# Editing an antibody Fv against a bacterial PadR-type regulator

The starting design is an antibody Fv that lays its CDR-H3 along the basic N-terminal segment of the target, a bacterial transcription regulator containing a PadR N-terminal domain.

Target sequence: MKRLRKPSPQAVSLFAALVLSPSEWRHGYDLSRETGLSSGTLYPLLARWKSAGFLDAEWRASAEAGRPPRQVYRLTAEGLAAARAATRARLPTTTFKEVTA

Starting design: VH: EVQLVESGGGVVQPGRSLRLSCAASGFTFSSYDMHWVRQAPGKGLEWVAVIFYDGSFKYYADSVKGRFTISRDNSKSTLYLQMNNLRAEDTAVYYCARLPPSSDVLFVTEDLVRAYWGQGTLVTVSS VL: QSVLTQPPSVSAAPGQKVTISCSGSSSNIGDYDVSWYQQLPGTAPKLLIYDDDERPSGIPDRFSGSKSGTSATLGITGLQTGDEADYYCGTREGNGLSPVFGGGTKLTVL

Folding the sequences together gives this model.
């Protein structure tokens, strides 16, 4: 039986940013700028949530030749449900929803 | 039952190297981040290093950066600590540990949040 | 010096209650879950409390944890002589990946 833990403010901030545009693919550096999270905080969170099935990730080629490709991220259906449970959403009619297993 | 068994400790002179091993059993080793934590004689606990379950990220305490390397072999359920350029202040009992996951792991079972520590292996850095 | 501050020692008689404090900052206790560990003499640490106030199965309910702001507290009621040990608080710092421990508190049961 799974239970929901109290997420860190960093986790809440990242989920909030992703929930605003759930179908949009997002670069890590844009998420870093929007959330204020450093790369040392952001990328381990992204890796964990991808492994948990909350994110899809794809590699995108750099527009400039010779630069490495970069990952973009998007919430899965499971990720969107987890994000709403983990944040006290500020949507006009939304209340906090519990996620249970 | 879960067991963590450290080995490789001993007495060495300053500047030398040691490699510690930790044999894990009783749980799916490849699913868990693993830590080294040390305790100098008569002192408190000091975290040393962590390696992610798949080896993708490694982090170190400032006191050991550049000298120690954490690694794992998931096929052998074994955690390692390579300790180079040892100093007197590295003298401690070294514990292999599975710690409760960070809060970024949002959904947990009772088993996932359990902690396990080995009995430790003593490293003495002395002339 | 530890970034988490615990009293060096506490003592009480069998049957009494003690509390052990752990003071940190917004970047550790404020942001991340607190765990408590018991270390009996000559043994490895043992988890008592995780996620601020949760007990693993097998830990008696006379051990309790709480957190307020940037401070955490371990409570032990019904003290027994077998509770003589060192007690450590632990949490995460910064990016949530680096554990940090308090300096430890020696409990003496008189």

Binder residues carry HC (heavy chain) or LC (light chain), and unprefixed residues belong to the target. Numbering is sequential along each chain and follows no antibody scheme. All structures and binding effects here are computed, not measured.

The CDR-H3 backbone hydrogen-bonds to R3 and R5, while HC L106 and HC F107 rest against hydrophobic residues including F15 and F54. CDR-H2 covers the helix around P44, and HC D33 pairs with R48. The light chain adds salt bridges to R3 and R5. Each trial edits the best design so far, called the reference.

## 1. CDR-H3 and the light-chain loops

HC D104Y, LC D33Q, LC D51Y and LC N95Q come out far behind in the prediction. In the reference, HC D104 touches L45 and W49, LC N95 touches T41, LC D33 pairs with R5, and LC D51 pairs with R3 and R5. The variant has no reliable pose, but removing three acids beside a basic segment plausibly costs electrostatic attraction.

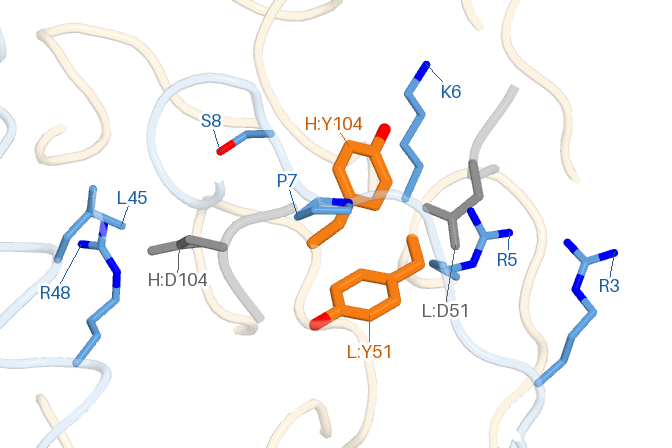
HC D104Y and LC D51Y with R3, R5, L45 and R48, showing old side chains in gray, new ones in orange and target residues in blue. The close-ups each come from a single predicted structure, whose polar contacts are dashed; only those that persist from model to model count as bonds in the text.

## 2. CDR-H2, CDR-H3 and CDR-L2

With HC F57L, HC S102I, LC D51E and LC E54P, the design ranks lower. The old residues contact P44 and A47 (HC F57), R5 (HC S102), R3 and R5 (LC D51), and R3 (LC E54). The new contacts are uncertain. Glutamate preserves the charge at LC 51 but shifts it outward, while proline removes a nearby acid; any of the four edits could contribute.

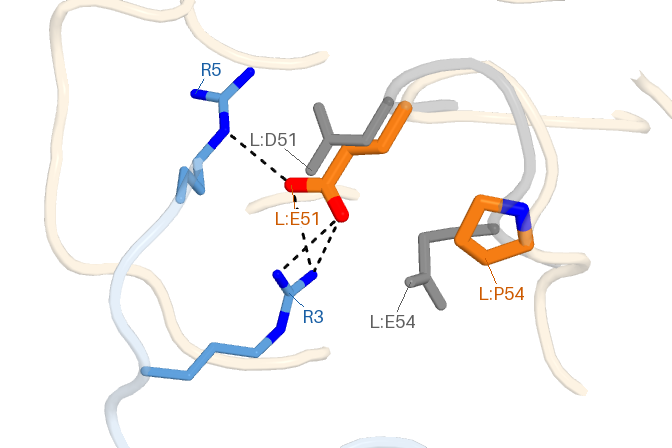
LC D51E and LC E54P with target R3 and R5.

## 3. HC 108 and LC 51

HC V108I plus LC D51R is predicted to bind worse. HC V108 normally lies against R3 and R5, the same arginines that LC D51 pairs with. The variant cannot be placed with confidence. Charge repulsion seems a likelier cause than isoleucine's extra carbon, although the edits are not separated.

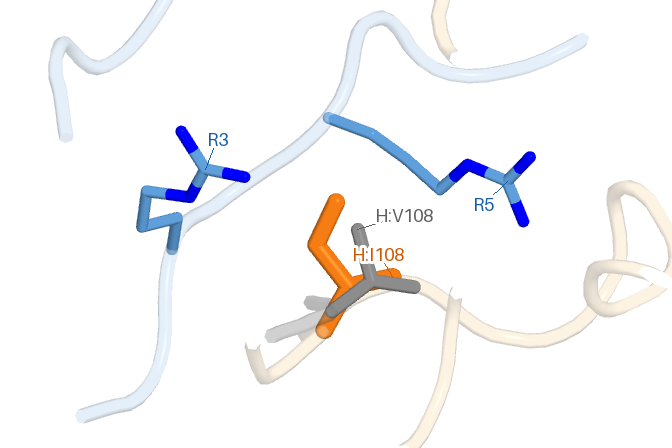
HC V108I with target R3 and R5.

## 4. HC 33

HC D33R alone gives a large predicted loss. The CDR-H1 aspartate forms a salt bridge with R48, so the edit puts a positive charge where that arginine's partner sits. No dependable pose emerges, but the result suggests that this charge pairing matters.

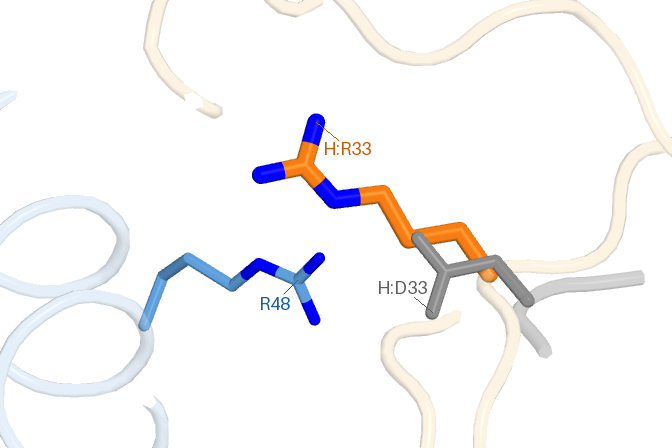
HC D33R with target R48.

## 5. HC 57, HC 106 and CDR-L2

Together, HC F57L, HC L106F, LC D51N and LC E54R rank far lower. HC L106 fits against P7 and F15, where phenylalanine may be too bulky. The other edits take an aromatic ring away from P44 and make CDR-L2 more positive beside R3. Without a trustworthy pose, these remain candidate explanations.

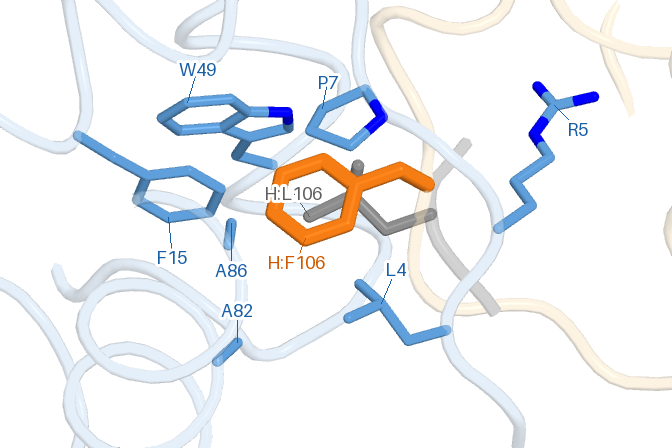
HC L106F with target residues including P7, F15 and W49.

## 6. HC 101 and LC 31

HC P101G with LC D31Y is predicted to impair binding greatly. The HC P101 backbone hydrogen-bonds to R5, and LC D31 touches P9 and hydrogen-bonds to Q10. Glycine may loosen CDR-H3, and tyrosine may not fit the aspartate's place, but the variant's placement is unresolved.

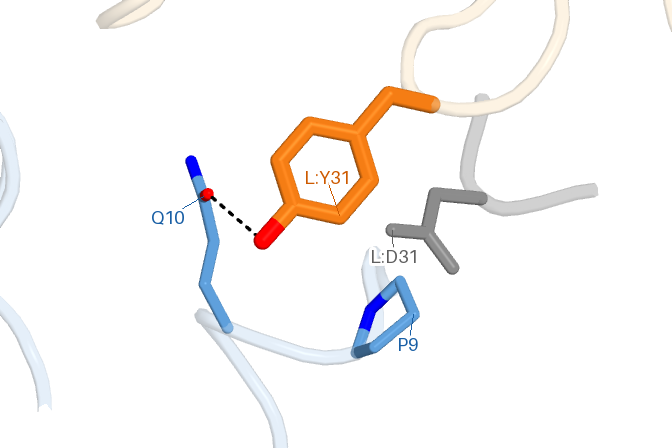
LC D31Y with target P9 and Q10.

## 7. HC 103

HC S103P comes out ahead in the prediction and becomes the reference. The serine only grazes the stretch from R5 to S8, whereas proline settles against S8. Nearby, HC D104 now meets R48, HC L106 meets W49 and HC T109 meets K2. LC D31 loses its hydrogen bond to Q10, and LC E54 loses contact with R3. Proline restricts backbone rotation, so it may hold CDR-H3 in a shape that suits the target.

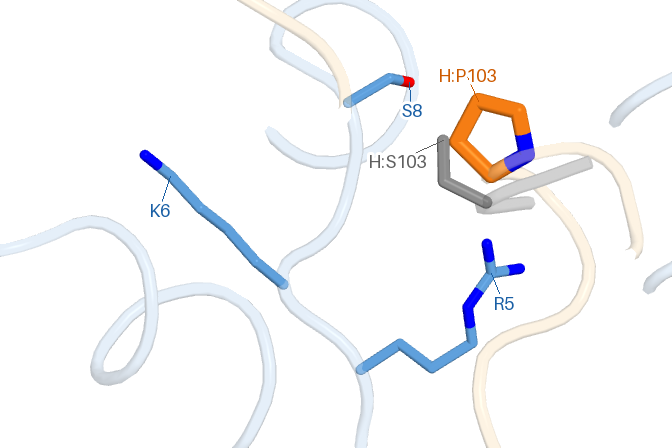
HC S103P with target R5, K6 and S8.

## 8. HC 102

HC S102P yields a predicted loss. The backbone hydrogen bond to R5 survives, but serine's hydrogen bond to R48 gives way to simple packing, since proline has no hydroxyl. HC V108 also stops packing against R3, and LC N95 loses its hydrogen bond to T41. These losses may outweigh any benefit of a stiffer loop.

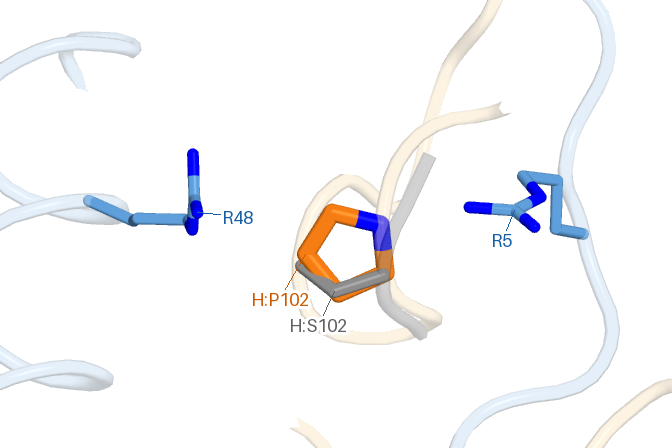
HC S102P with target R5 and R48.

## 9. HC 102 and LC 96

Pairing HC S102P with LC G96P ranks lower than the reference. HC 102 again trades its R48 hydrogen bond for packing. LC G96 has no stable contact, and its replacement only brushes G40. LC N95 gains a hydrogen bond to S38, but CDR-L3 loses packing against T41 and P44, so the second proline apparently fails to compensate.

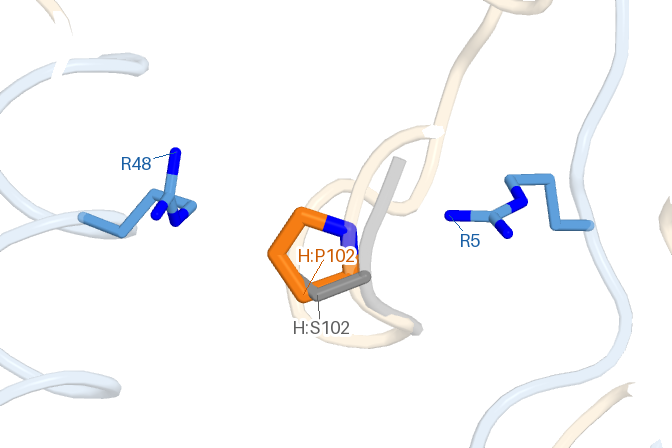
HC S102P in this variant, with target R5 and R48.

## 10. CDR-H3 and LC 96

The combination of HC S102P, HC E110D, HC L112E and LC G96P is predicted to bind better, and all four edits carry forward. HC L112 makes no lasting contact, but glutamate there forms a salt bridge with K2. HC P102 behaves as before, while HC 110 and LC 96 have no stable contact before or after. HC Y53 gains packing against S51, while HC D104 loses R48 and LC L97 loses P44.

Only HC E110D and HC L112E distinguish this variant from trial 9, so that pair makes the difference. The K2 salt bridge is the likeliest reason, though neither edit is tested alone.

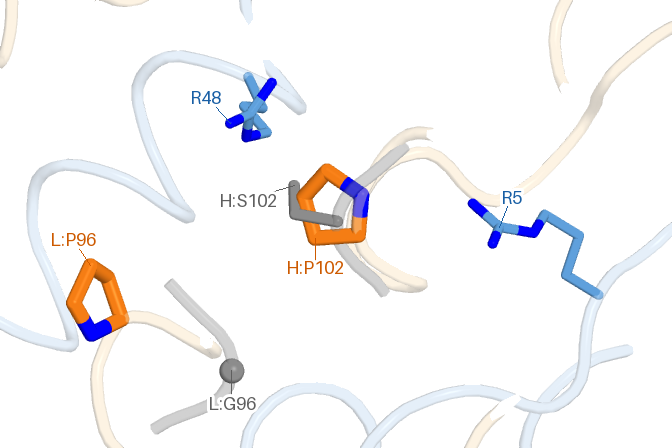
HC S102P and LC G96P with target R5 and R48.

## 11. HC 101

HC P101H comes out behind in the prediction. Histidine keeps the backbone hydrogen bond to R5, but HC V105 loses its own, and packing disappears between HC L106 and W49 and between HC V108 and R3. The proline probably helps by shaping the rest of the loop, which would also fit the glycine result in trial 6.

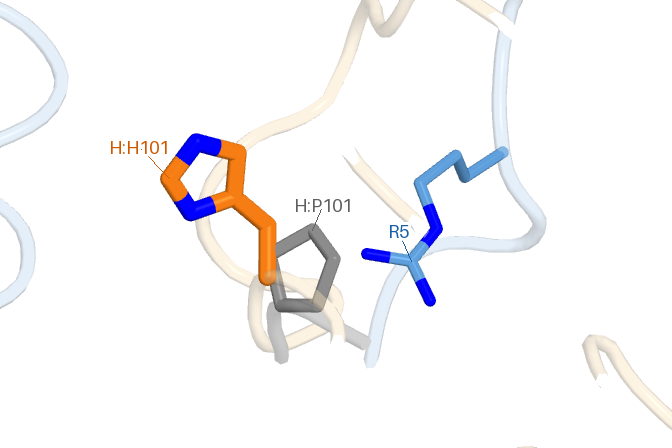
HC P101H with target R5.

## 12. The heavy-chain loops and LC 51

HC D33N, HC F57L, HC P103L and LC D51Q produce a large predicted loss. The amides neutralize the partners of R48 and R3, HC 57 gives up the ring lying against Y43, P44 and A47, and HC 103 loses the proline adopted in trial 7. No convincing pose is found, so the blame cannot be divided.

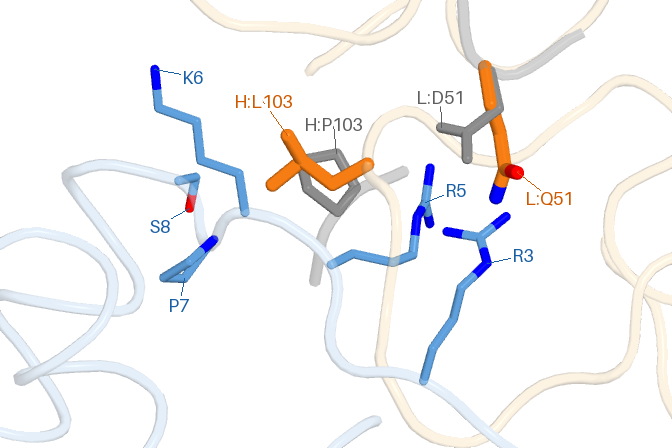
HC P103L and LC D51Q laid onto the earlier design's pose, with target R3 and R5 through S8.

## 13. LC 32 and LC 99

LC Y32Q with LC P99R ranks higher, and both edits join the reference. Tyrosine's packing against S8 is replaced by a glutamine hydrogen bond to Q10, a reasonable match between two amides. LC 99 has no stable target contact in either form, so any effect there is presumably indirect.

Elsewhere, HC F52 gains packing against A47, HC P103 against R5 and HC L106 against A86. Packing between HC Y53 and S51 and between HC L106 and W49 is lost, as is the salt bridge from LC D33 to R5. Neither edit can take the credit alone.

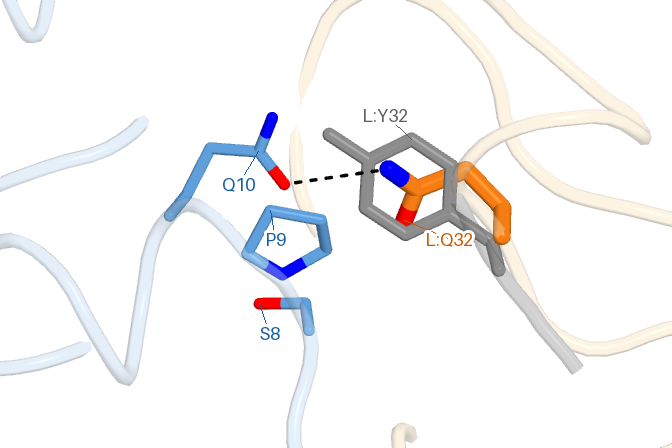
LC Y32Q with target S8, P9 and Q10, the old binder laid onto the new pose.

## 14. HC 52 and HC 104

HC F52L and HC D104L together are predicted to bind far worse. HC F52 spans P44, A47 and R48, while HC D104 hydrogen-bonds to S8, touches L45 and bonds to W49 through its backbone. The new arrangement is uncertain, but leucine offers neither a broad ring nor a polar side chain, which may explain the loss.

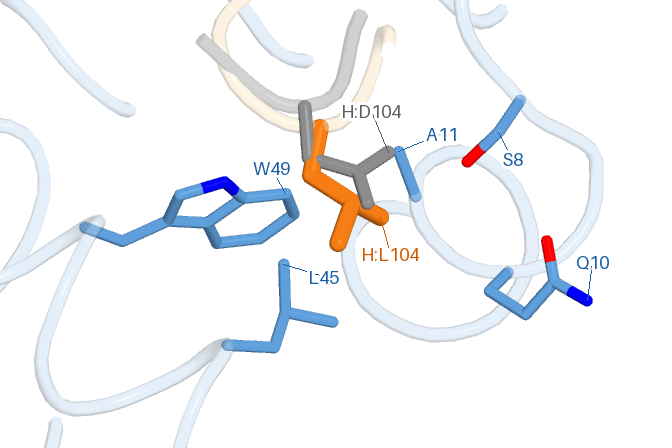
HC D104L with target residues including S8, L45 and W49.

## 15. HC 106 and LC 94

HC L106Y plus LC G94H falls far behind in the prediction. Tyrosine keeps the backbone bond to R5, adds packing against L4 and A85, and hydrogen-bonds to the A85 backbone, but gives up leucine's contacts with F15 and F54. LC H94 makes a backbone hydrogen bond to T41, which glycine hardly reaches.

HC P103 and HC V113 gain contacts, while HC F107 loses F54, HC P102 loses R48 and HC V105 loses its bond to R5. The additions may not repay a poorer hydrophobic fit, though the histidine could also be responsible.

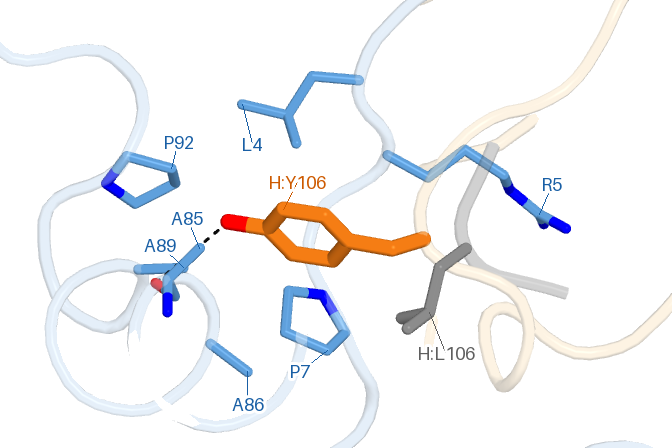
HC L106Y with target residues including L4, P7, A85 and A86.

## 16. CDR-H2, HC 107 and LC 32

With HC F52L, HC F57P, HC F107P and LC Q32H, the design ranks far lower. The edits strip rings from around P44, remove the HC F107 ring from K2, L4 and F54, and replace the partner of Q10. The pose is too uncertain to read; lost packing and proline-induced backbone distortion are both plausible.

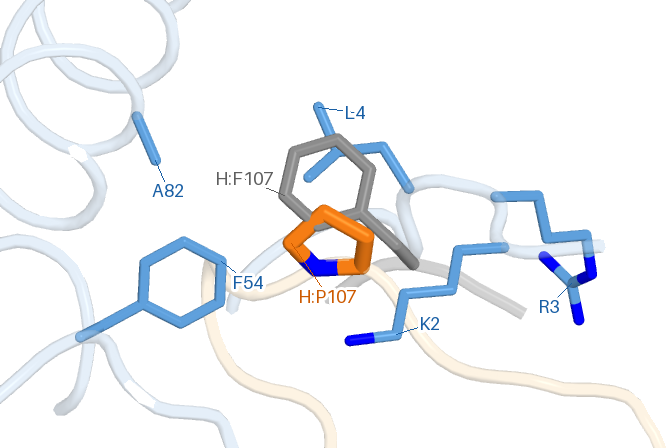
HC F107P with target residues including K2, L4 and F54.

## 17. HC 112 and LC 50

HC E112D with LC Y50Q is predicted to impair binding. Aspartate keeps the charge but loses the K2 salt bridge, presumably because it is shorter. LC Y50, a framework residue, both hydrogen-bonds to R3 and lies against it, whereas glutamine scarcely reaches it. A new salt bridge from HC D110 to R3 apparently does not make up the difference.

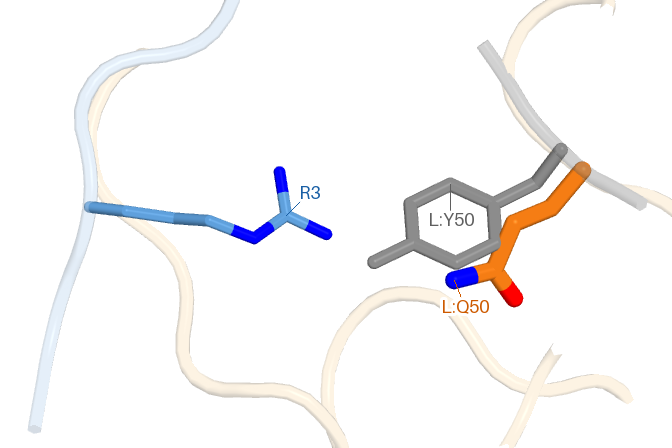
LC Y50Q with target R3.

## 18. HC 108

HC V108W brings a predicted loss. Tryptophan retains the backbone bond to R3 and packing against R5, but loses valine's packing against R3. HC L106 and HC F107 both leave F54, while HC V105 picks up A52 and F54 and loses its bond to R5. The large ring seems to shift how the loop sits.

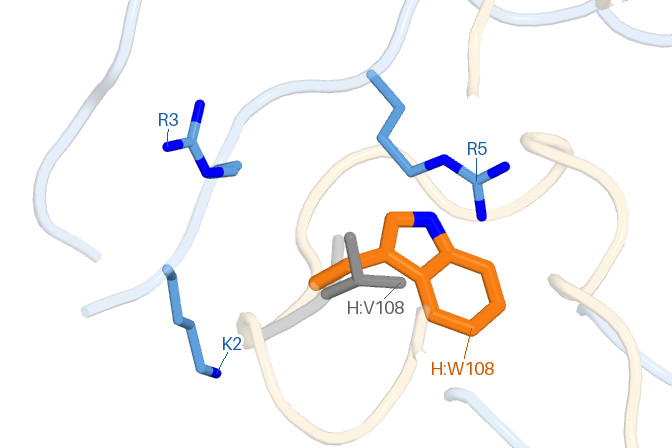
HC V108W with target K2, R3 and R5.

## The resulting design and what the target wants

The best design comes from trial 13 and ranks far higher than the start in the prediction. It carries HC S102P, HC S103P, HC E110D, HC L112E, LC Y32Q, LC G96P and LC P99R, and its interface is modelled with confidence.

Final design: VH: EVQLVESGGGVVQPGRSLRLSCAASGFTFSSYDMHWVRQAPGKGLEWVAVIFYDGSFKYYADSVKGRFTISRDNSKSTLYLQMNNLRAEDTAVYYCARLPPPPDVLFVTDDEVRAYWGQGTLVTVSS VL: QSVLTQPPSVSAAPGQKVTISCSGSSSNIGDQDVSWYQQLPGTAPKLLIYDDDERPSGIPDRFSGSKSGTSATLGITGLQTGDEADYYCGTREGNPLSRVFGGGTKLTVL

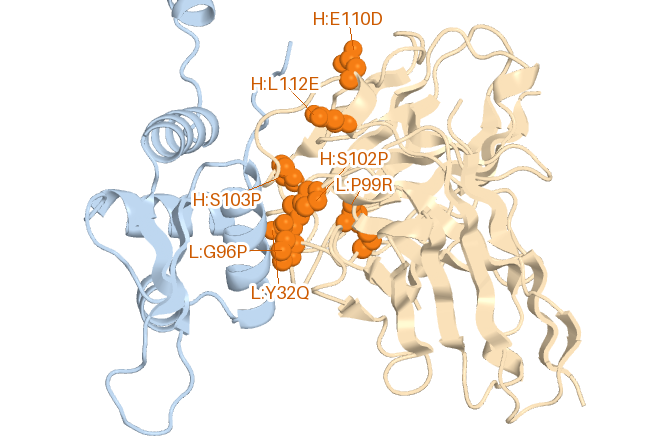
The whole final complex, with the target in pale blue, the binder in pale orange and side chains that differ from the start as orange spheres.

The predictions favor a CDR-H3 whose backbone hydrogen-bonds along R3 and R5, probably steadied by prolines at HC 101 and HC 103. Proline does not help everywhere: at HC 102 it ranks lower alone and is carried forward only in combination.

They also favor acids that reach the target's basic residues: HC D33 for R48, LC D51 for R3 and R5, and the longer HC E112 for K2. Of these, only HC 33 is tested alone. LC Y50 at R3, HC D104 at S8 and LC Q32 at Q10 supply further hydrogen bonds.

For packing, the favored pattern is moderately sized aliphatic side chains at HC 106 and HC 108, phenylalanine at HC 107 against L4 and F54, and aromatic rings at HC 52 and HC 57 over the P44 helix, although most of that evidence comes from grouped edits. The predictions argue against reversing or neutralizing the interface acids, removing those rings, or enlarging HC 106 and HC 108, even when the larger residue brings new contacts.